# Substitutions in a minibinder against an RNA polymerase subunit

The target was a bilaterian DNA-directed RNA polymerase subunit, or possibly one domain of it.

Target sequence: MFYHISLEHEILLHPRYFGPNLLNTVKQKLFTEVEGTCTGKYGFVIAVTTIDNIGAGVIQPGRGFVLYPVKYKAIVFRPFKGEVVDAVVTQVNKVRPYIVMGGACGSVSRVLAPYTQNGRIEPGPGQTAPSYKKKKKDIVIQQDDEIRLKIVGTRVDKNDIFAIGSLMDDYLGLVS

The site spanned several strands and their neighboring loops, mixing hydrophobic side chains with charged and polar ones. A 63-residue minibinder met it with strands and loops of its own.

Starting binder sequence: MKFRIRRREDSDNPYYPVVEFPDRDLVIEIYKLSDGEFEVKVKYRLSKGKYRTFNNDVKEEEQ

The predicted pose of the binder on its target:
Amino acid sequence: MFYHISLEHEILLHPRYFGPNLLNTVKQKLFTEVEGTCTGKYGFVIAVTTIDNIGAGVIQPGRGFVLYPVKYKAIVFRPFKGEVVDAVVTQVNKVRPYIVMGGACGSVSRVLAPYTQNGRIEPGPGQTAPSYKKKKKDIVIQQDDEIRLKIVGTRVDKNDIFAIGSLMDDYLGLVS
Amino acid sequence: MKFRIRRREDSDNPYYPVVEFPDRDLVIEIYKLSDGEFEVKVKYRLSKGKYRTFNNDVKEEEQ
């Protein structure tokens, strides 16, 4: 889900940037350092919307670098366990029976395989690409299909968020 | 994962970019509806060149 939240970040500024453009330099440095980063606590930072406060600088020992505490607001993407989301199937993988999905989860969600307890991977129509067949529903899920899934776990890895989804409940699976 | 942030040319607000993920065929557009109210459009390019757009509300998380 997407959230608009208040965040803090510290900007270390080299003395060469002191002067009338200090504020603009701090702003640009903030954007560069926080946008596109990911933490388990806040999720994936999509975009800064507001800079609320640039605090008093703290001179660092040594060469006169100054540390500025910055308070800002950003839109973040943060998937939660138990969340029901719609997504587009990008791949059905035969070797590790999983579905790779993008879509409504946004920039960082890669739902690595739903649990296959109620289905199996089969050759698709015409044997060109694998598809997922839900055992009890005679429903086939393949690339470009829209599905509804429940997030059962999340993890953050190297500036990305991974989620594991489930198709086990009757209201989950193919949307169209 | 690669991403690119591009500001809208005609935007009055430089903070609301188009965020592109070329290696995932994914584009995120951020829209300000009013003060503190936003909408996020997630655009996904399907394998056959058509687009699927998901409209997402933005929640405000309490401290």
């Amino acid at each position: 889900m997407f959230y608009h939240i208040s965040l803090e970040h510290e900007i270390l500024l080299h003395p060469r940037y002191f002067g009338p453009n200090l504020l603009n330099t701090v702003k640009q440095k903030l954007f560069t350092e926080v946008e596109g980063t990911c933490t388990g606590k806040y999720g994936f930072v999509i975009a800064v919307t507001t800079i609320d406060n640039i605090g008093a600088g703290v001179i660092q020992p040594g060469r006169g670098f100054v540390l500025y505490p910055v308070k800002y607001k950003a839109i973040v993407f943060r998937p939660f366990k138990g969340e029901v989301v719609d997504a587009v199937v990008t791949q059905v993988n035969k070797v590790r029976p999983y579905i790779v999905m993008g879509g409504a989860c946004g920039s960082v969600s890669r739902v690595l395989a739903p649990y296959t307890q109620n289905g199996r991977i089969e050759p698709g129509p015409g044997q060109t690409a694998p598809s997922y067949k839900k055992k009890k529903k005679d429903i086939v899920i393949q690339q470009d299909d829209e599905i509804r899934l429940k997030i059962v776990g999340t993890r953050v890895d190297k500036n990305d968020i991974f989620a594991i989804g489930s198709l086990m409940d009757d209201y989950l699976g193919l949307v169209s | 994962m690669k991403f690119r942030i591009r500001r809208r040319e005609d935007s009055d607000n430089p903070y609301y970019p188009v965020v592109e993920f070329p290696d995932r065929d994914l584009v995120i557009e951020i829209y300000k509806l009013s003060d503190g109210e936003f909408e996020v459009k997630v655009k996904y390019r399907l394998s056959k060149g058509k687009y699927r757009t998901f409209n997402n509300d933005v929640k405000e998380e309490e401290q």

All structures and binding outcomes described here were predicted, and none was measured. A script chose each substitution and applied it to the current lead, meaning the best design up to that point.

## p.Phe21Leu

Binder Phe21, on the second strand, rested against target Phe44. Replacing it with leucine was predicted to be binding-neutral, and the starting design remained the current lead. Leu21 lost that contact and only grazed target Val108, suggesting that the aromatic pairing was dispensable.

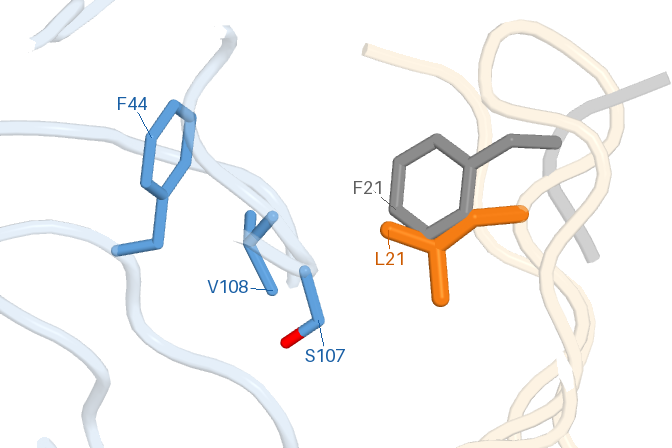
Binder p.Phe21Leu, with the old side chain in gray, the new one in orange, and target Phe44, Ser107 and Val108 in blue. Only one of the repeated predictions is pictured each time, with dashes for its possible hydrogen bonds; a bond that most other predictions lack is treated as absent in the text.

## p.Val58Asp

Binder loop residue Val58 nestled among target Phe2, Tyr3, His4 and Ile75. Taken on its own, p.Val58Asp appeared to strongly disfavor predicted binding, and it was dropped. The variant could not be placed reliably on the target. A carboxylate probably cost too much to bury in this largely nonpolar spot.

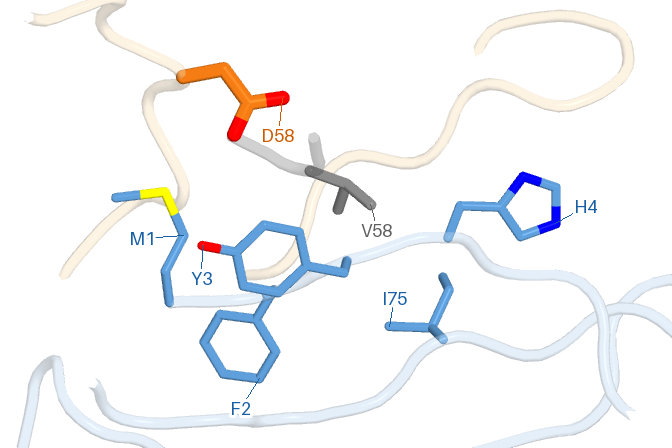
Binder p.Val58Asp, overlaid on the earlier pose, with target Met1, Phe2, Tyr3, His4 and Ile75.

## p.Arg24Lys

Binder loop residue Arg24 formed a salt bridge with target Asp160 but also lay near the positive charge of target Arg110. Swapped into the current lead, lysine did not appreciably alter modelled binding and was not kept. Lys24 leaned on target Ser107 instead. Losing an attraction and a repulsion together may have evened out.

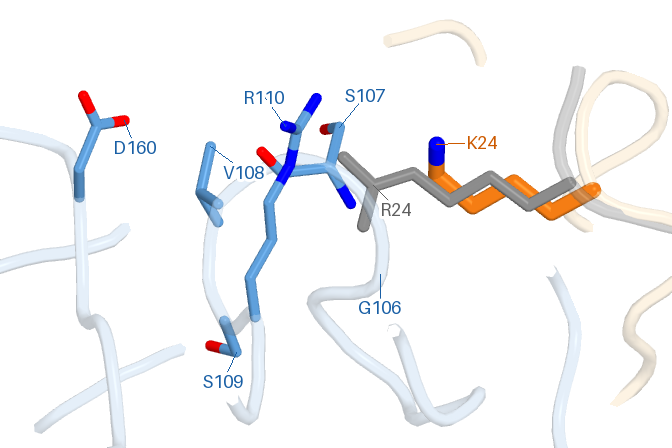
Binder p.Arg24Lys with target Ser107, Arg110 and Asp160.

## p.Arg52Met

On the binder's fifth strand, Arg52 lay against target Val88 and paired with the charge of target Glu146. With methionine there, the binder was expected to bind about equally well, so the current lead stood. Met52 touched both residues, and binder Glu61 gained a backbone hydrogen bond with target His4. The salt bridge seemed unnecessary.

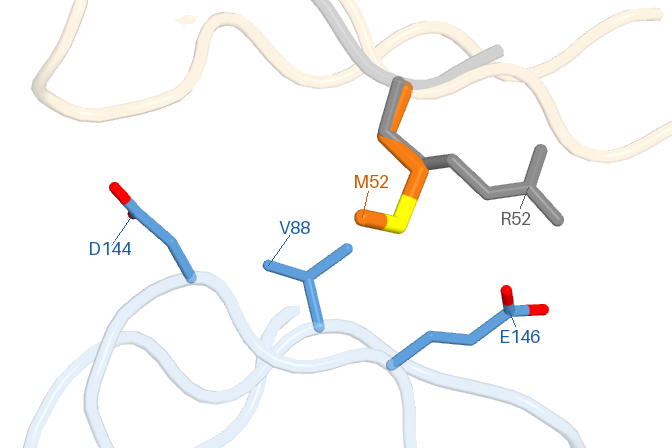
Binder p.Arg52Met with target Val88, Asp144 and Glu146.

## p.Val42Thr

Binder Val42, on the fourth strand, contacted target Phe2 and Gly103. The p.Val42Thr substitution spared predicted affinity without improving it and was not adopted. Thr42 retained only the contact with Phe2. Threonine's similar size and branched shape probably let it fit despite its hydroxyl.

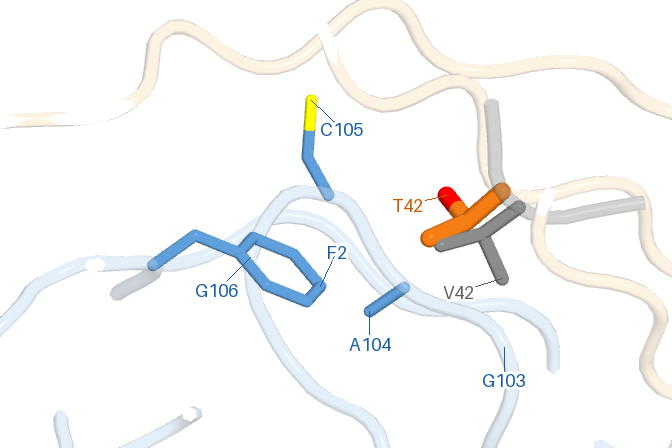
Binder p.Val42Thr with target Phe2 and Gly103 through Gly106.

## p.Tyr15Glu

Binder loop residue Tyr15 leaned on target Phe31. Checked in silico, p.Tyr15Glu looked like a wash and was set aside. Glu15 made no lasting target contact, while binder Tyr44 gained a hydrogen bond to the backbone of target Gly103. The ring at position 15 apparently contributed little.

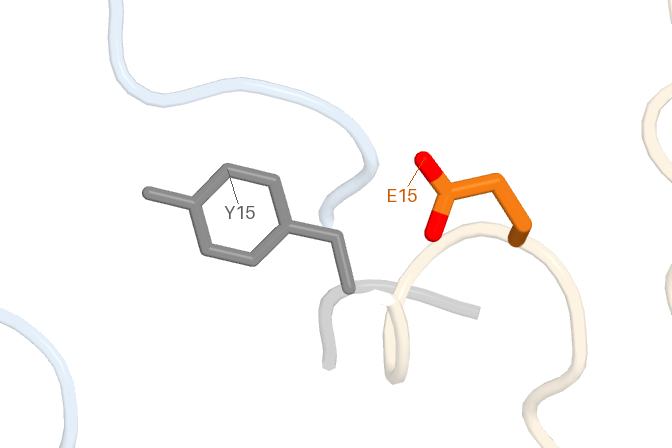
Binder p.Tyr15Glu, with the earlier binder overlaid on the new pose and no target residue near enough to draw.

## p.Gln63Ser

Gln63, at the binder's C terminus, only brushed target Ser6. Shortening it to serine was computed to be binding-neutral, leaving the current lead in place. Ser63 had no stable partner on the target, as might be expected of a loose chain end.

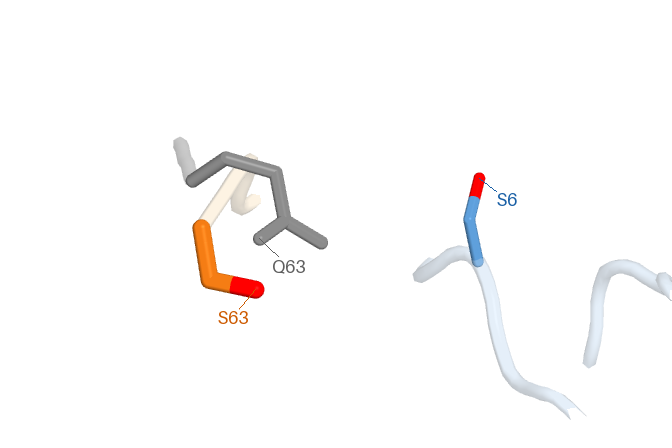
Binder p.Gln63Ser with target Ser6.

## p.Phe54Arg

Binder Phe54, on the fifth strand, covered target Asp86, Val88, Ala104 and Glu146. By itself, p.Phe54Arg appeared to disfavor binding in the prediction and was rejected. The binder took a different pose, in which Arg54 touched target Phe31, formed a salt bridge with target Glu35 and hydrogen-bonded to the backbone of target Val48. Despite its acidic residues, the original patch seemed better suited to a flat nonpolar ring than to a flexible cation.

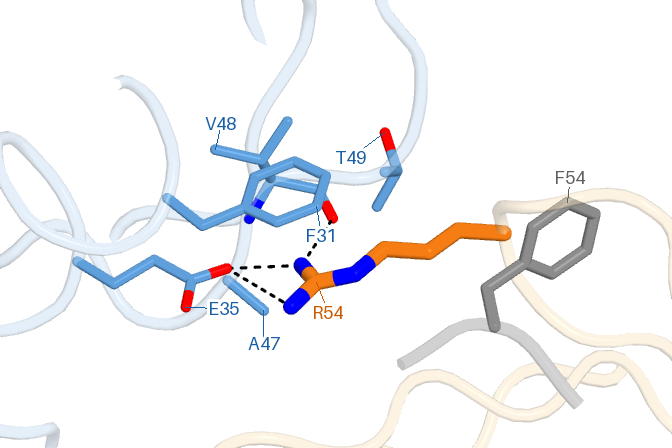
Binder p.Phe54Arg, with the earlier binder overlaid on the new pose, beside target Phe31, Glu35 and Val48.

## p.Leu26Gln

Binder Leu26, on the third strand, made glancing contact with target Ser107. Placed in the current lead, glutamine left predicted binding essentially unaltered and was not retained. Gln26 skimmed target Gly102, Gly103, Ser107 and Val108, apparently engaging none closely enough to matter.

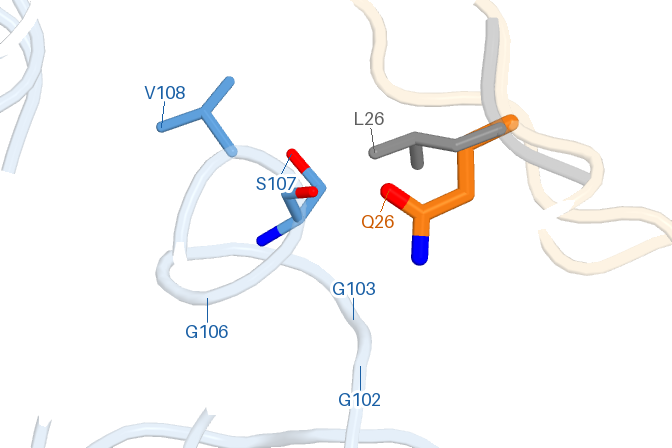
Binder p.Leu26Gln with target Gly102, Gly103, Ser107 and Val108.

## p.Arg24Tyr

This variant put tyrosine in place of binder Arg24, the salt-bridge partner of target Asp160 and neighbor of target Arg110. It was predicted to bind about as well as the current lead, which stayed. Tyr24 only grazed target Asp160. As with lysine, the result suggested that this design did not depend on the salt bridge.

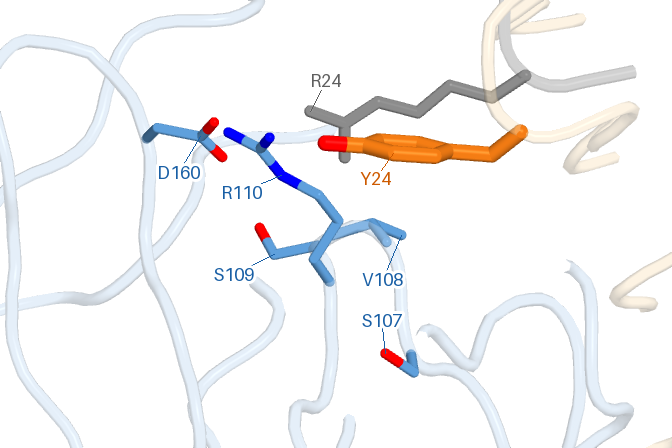
Binder p.Arg24Tyr with target Ser107 through Arg110 and Asp160.

## p.Arg52Ala

Alanine removed most of binder Arg52, the side chain that reached target Val88 and Glu146. The substitution spared computed affinity but did not displace the current lead. Ala52 was only faintly in touch with either residue. Together with the methionine variant, this implied that neither charge nor length mattered much here.

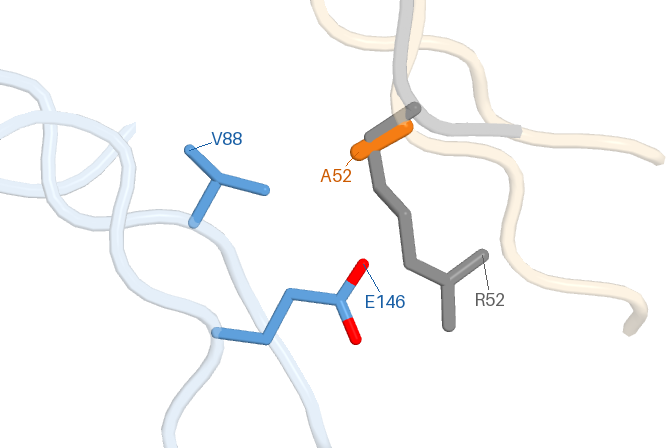
Binder p.Arg52Ala with target Val88 and Glu146.

## p.Tyr15Arg

Arginine replaced binder Tyr15, which had rested on target Phe31. In silico, the exchange looked like neither an upgrade nor a downgrade, and it was not carried forward. Arg15 found no consistent target contact. Tolerance of either charge suggested that this position was peripheral.

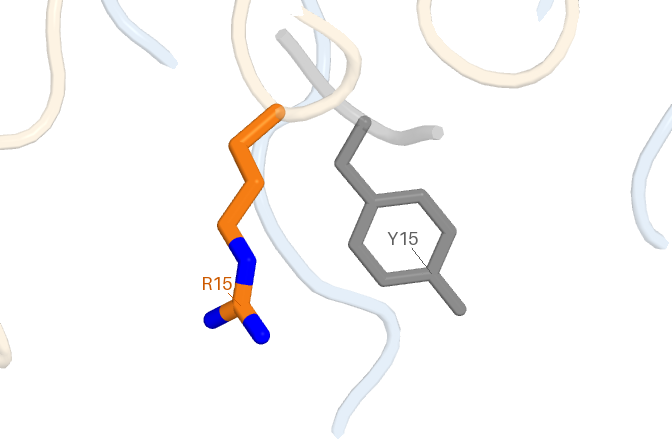
Binder p.Tyr15Arg, with the earlier binder overlaid on the new pose and no target residue within drawing range.

## p.Phe3Tyr

Binder Phe3, in the N-terminal loop, lay against target Glu35 and Gly36. The p.Phe3Tyr substitution was a predicted gain for binding, and this variant became the current lead.

Binder Tyr3 kept those contacts, reached target Phe44 and hydrogen-bonded to the backbone of target Ile46. Nearby, binder Arg7 gained a hydrogen bond to the backbone of target Val48, while binder Ile5 lost contact with target Glu35. The added hydroxyl probably helped by satisfying a backbone polar group while the ring preserved its packing.

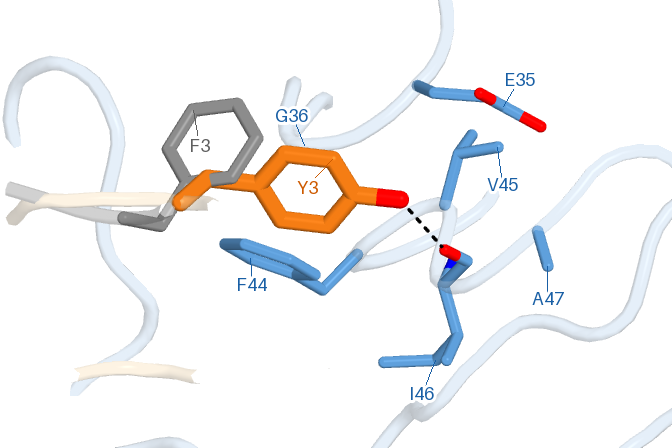
Binder p.Phe3Tyr with target Glu35, Gly36, Phe44 and Ile46.

## p.Glu62Asn

Glu62, in the binder's tail, had no persistent target contact. Taken alone, p.Glu62Asn appeared binding-neutral in the model, and the current lead carrying Tyr3 was kept. Asn62 likewise stayed unengaged, which probably explained the indifference, although binder Arg7 picked up a contact with target Phe31.

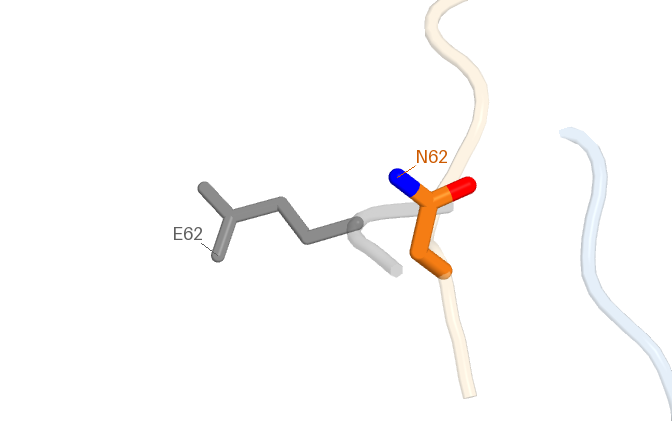
Binder p.Glu62Asn, with no target residue close enough to show.

## p.Val40Phe

In the current lead, Val40 on the fourth strand sat against target Phe2 and Ile75. Swapping in phenylalanine severely impaired predicted binding, so valine stayed. Phe40 still met target Phe2 but no longer Ile75. The ring was probably too bulky for the space that valine had filled.

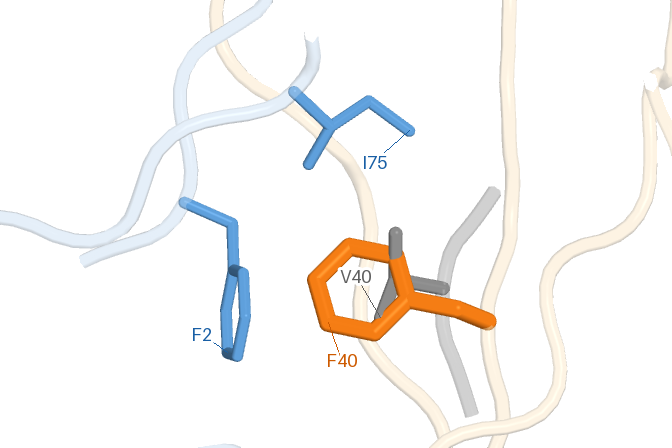
Binder p.Val40Phe with target Phe2 and Ile75.

## p.Ile28His

Binder Ile28, on the third strand, touched target Phe2 and Ile46. With histidine there, the binder was expected to bind better, and the variant became the current lead, retaining Tyr3.

His28 preserved both contacts, added target Gly106 and hydrogen-bonded to target Ser107. Binder Arg24 gained a hydrogen bond to the backbone of target Ser109, while binder Phe21 and Leu26 parted from target Val108. The imidazole plausibly suited this boundary between hydrophobic strands and a polar loop, since it could both pack and hydrogen-bond.

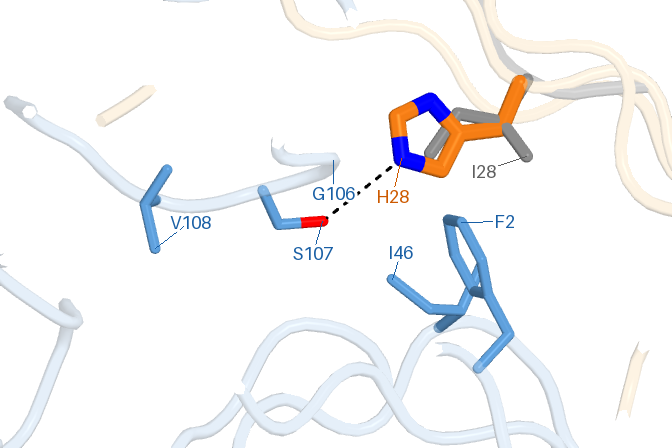
Binder p.Ile28His with target Phe2, Ile46, Gly106 and Ser107.

## p.Val42Arg

Binder Val42 contacted target Phe2 in the current lead. The p.Val42Arg substitution sharply compromised predicted affinity and was discarded.

Arg42 still touched target Phe2 and hydrogen-bonded to the backbone of target Asp86. Binder Phe21 newly reached target Gly106, and binder Tyr44 reached target Ala87 and Gly102, but binder His28 lost its packing against target Ile46 and Gly106. Since threonine had been tolerated in the starting design, arginine's length or charge probably disturbed the fit more than the new contacts could repay.

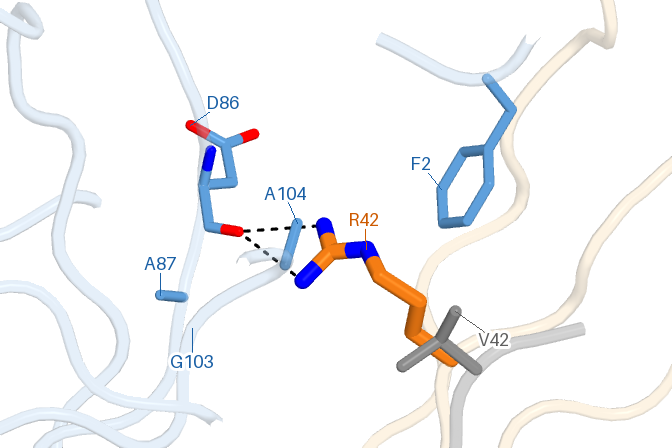
Binder p.Val42Arg with target Phe2, Asp86 and Ala87.

## p.Tyr16His

Binder loop residue Tyr16 had touched target Thr49 at the start but had no regular partner in the current lead. Checked computationally, p.Tyr16His looked like a wash and was not taken up. His16 also remained unengaged. Binder Tyr15 gained contact with target Thr49 and a hydrogen bond to the backbone of target Val48; the contacts did not explain why these brought no benefit.

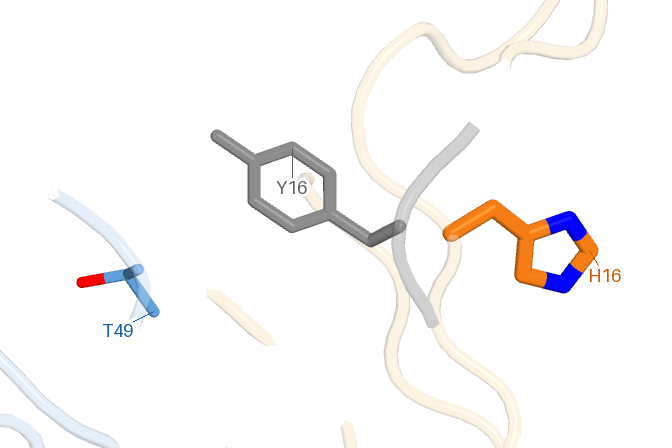
Binder p.Tyr16His with target Thr49.

## The design carrying p.Phe3Tyr and p.Ile28His

The best design overall combined p.Phe3Tyr and p.Ile28His. Its predicted binding was far better than that of the starting design, and its interface was modelled with confidence.

Final binder sequence: MKYRIRRREDSDNPYYPVVEFPDRDLVHEIYKLSDGEFEVKVKYRLSKGKYRTFNNDVKEEEQ

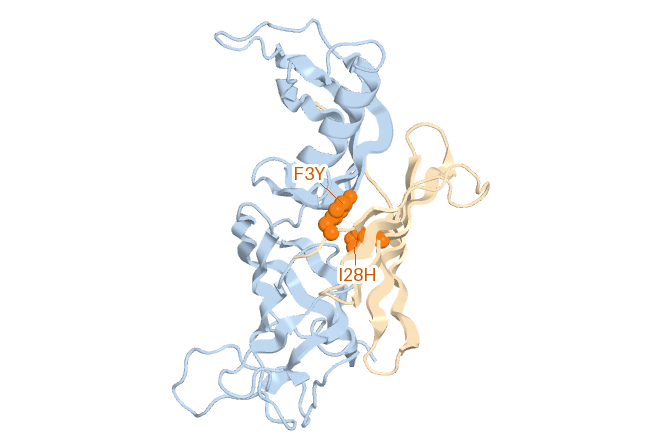
The whole final complex, with the target in pale blue, the binder in pale orange, and binder Tyr3 and His28 as orange spheres.

## What the predictions favored against this target

The predictions favored compact, uncharged side chains against the hydrophobic surface around target Phe2 and Ile75, supplied by binder Val40, Val42 and Val58. Threonine was also acceptable at 42. Over target Val88 and Ala104, the aromatic ring of binder Phe54 was preferred to arginine. Other contacts went untested, including binder Phe38 against target Ile75, binder Tyr44 against target Val88, and the backbone pairing of binder Lys59 with target Phe2 and His4.

Both predicted gains came from rings that kept the old residue's packing and added a hydrogen bond: tyrosine at binder position 3, to the backbone of target Ile46, and histidine at 28, to target Ser107. Binder positions 15, 16, 21, 24, 26, 52, 62 and 63 accepted the substitutions tried without clear benefit or cost, even where a salt bridge disappeared.

The changes to avoid, by these predictions, were a bulky ring at binder position 40, a long cation at 42 or 54, and an acid at 58. New polar contacts did not appear to compensate for disturbing the close packing at the center of the site.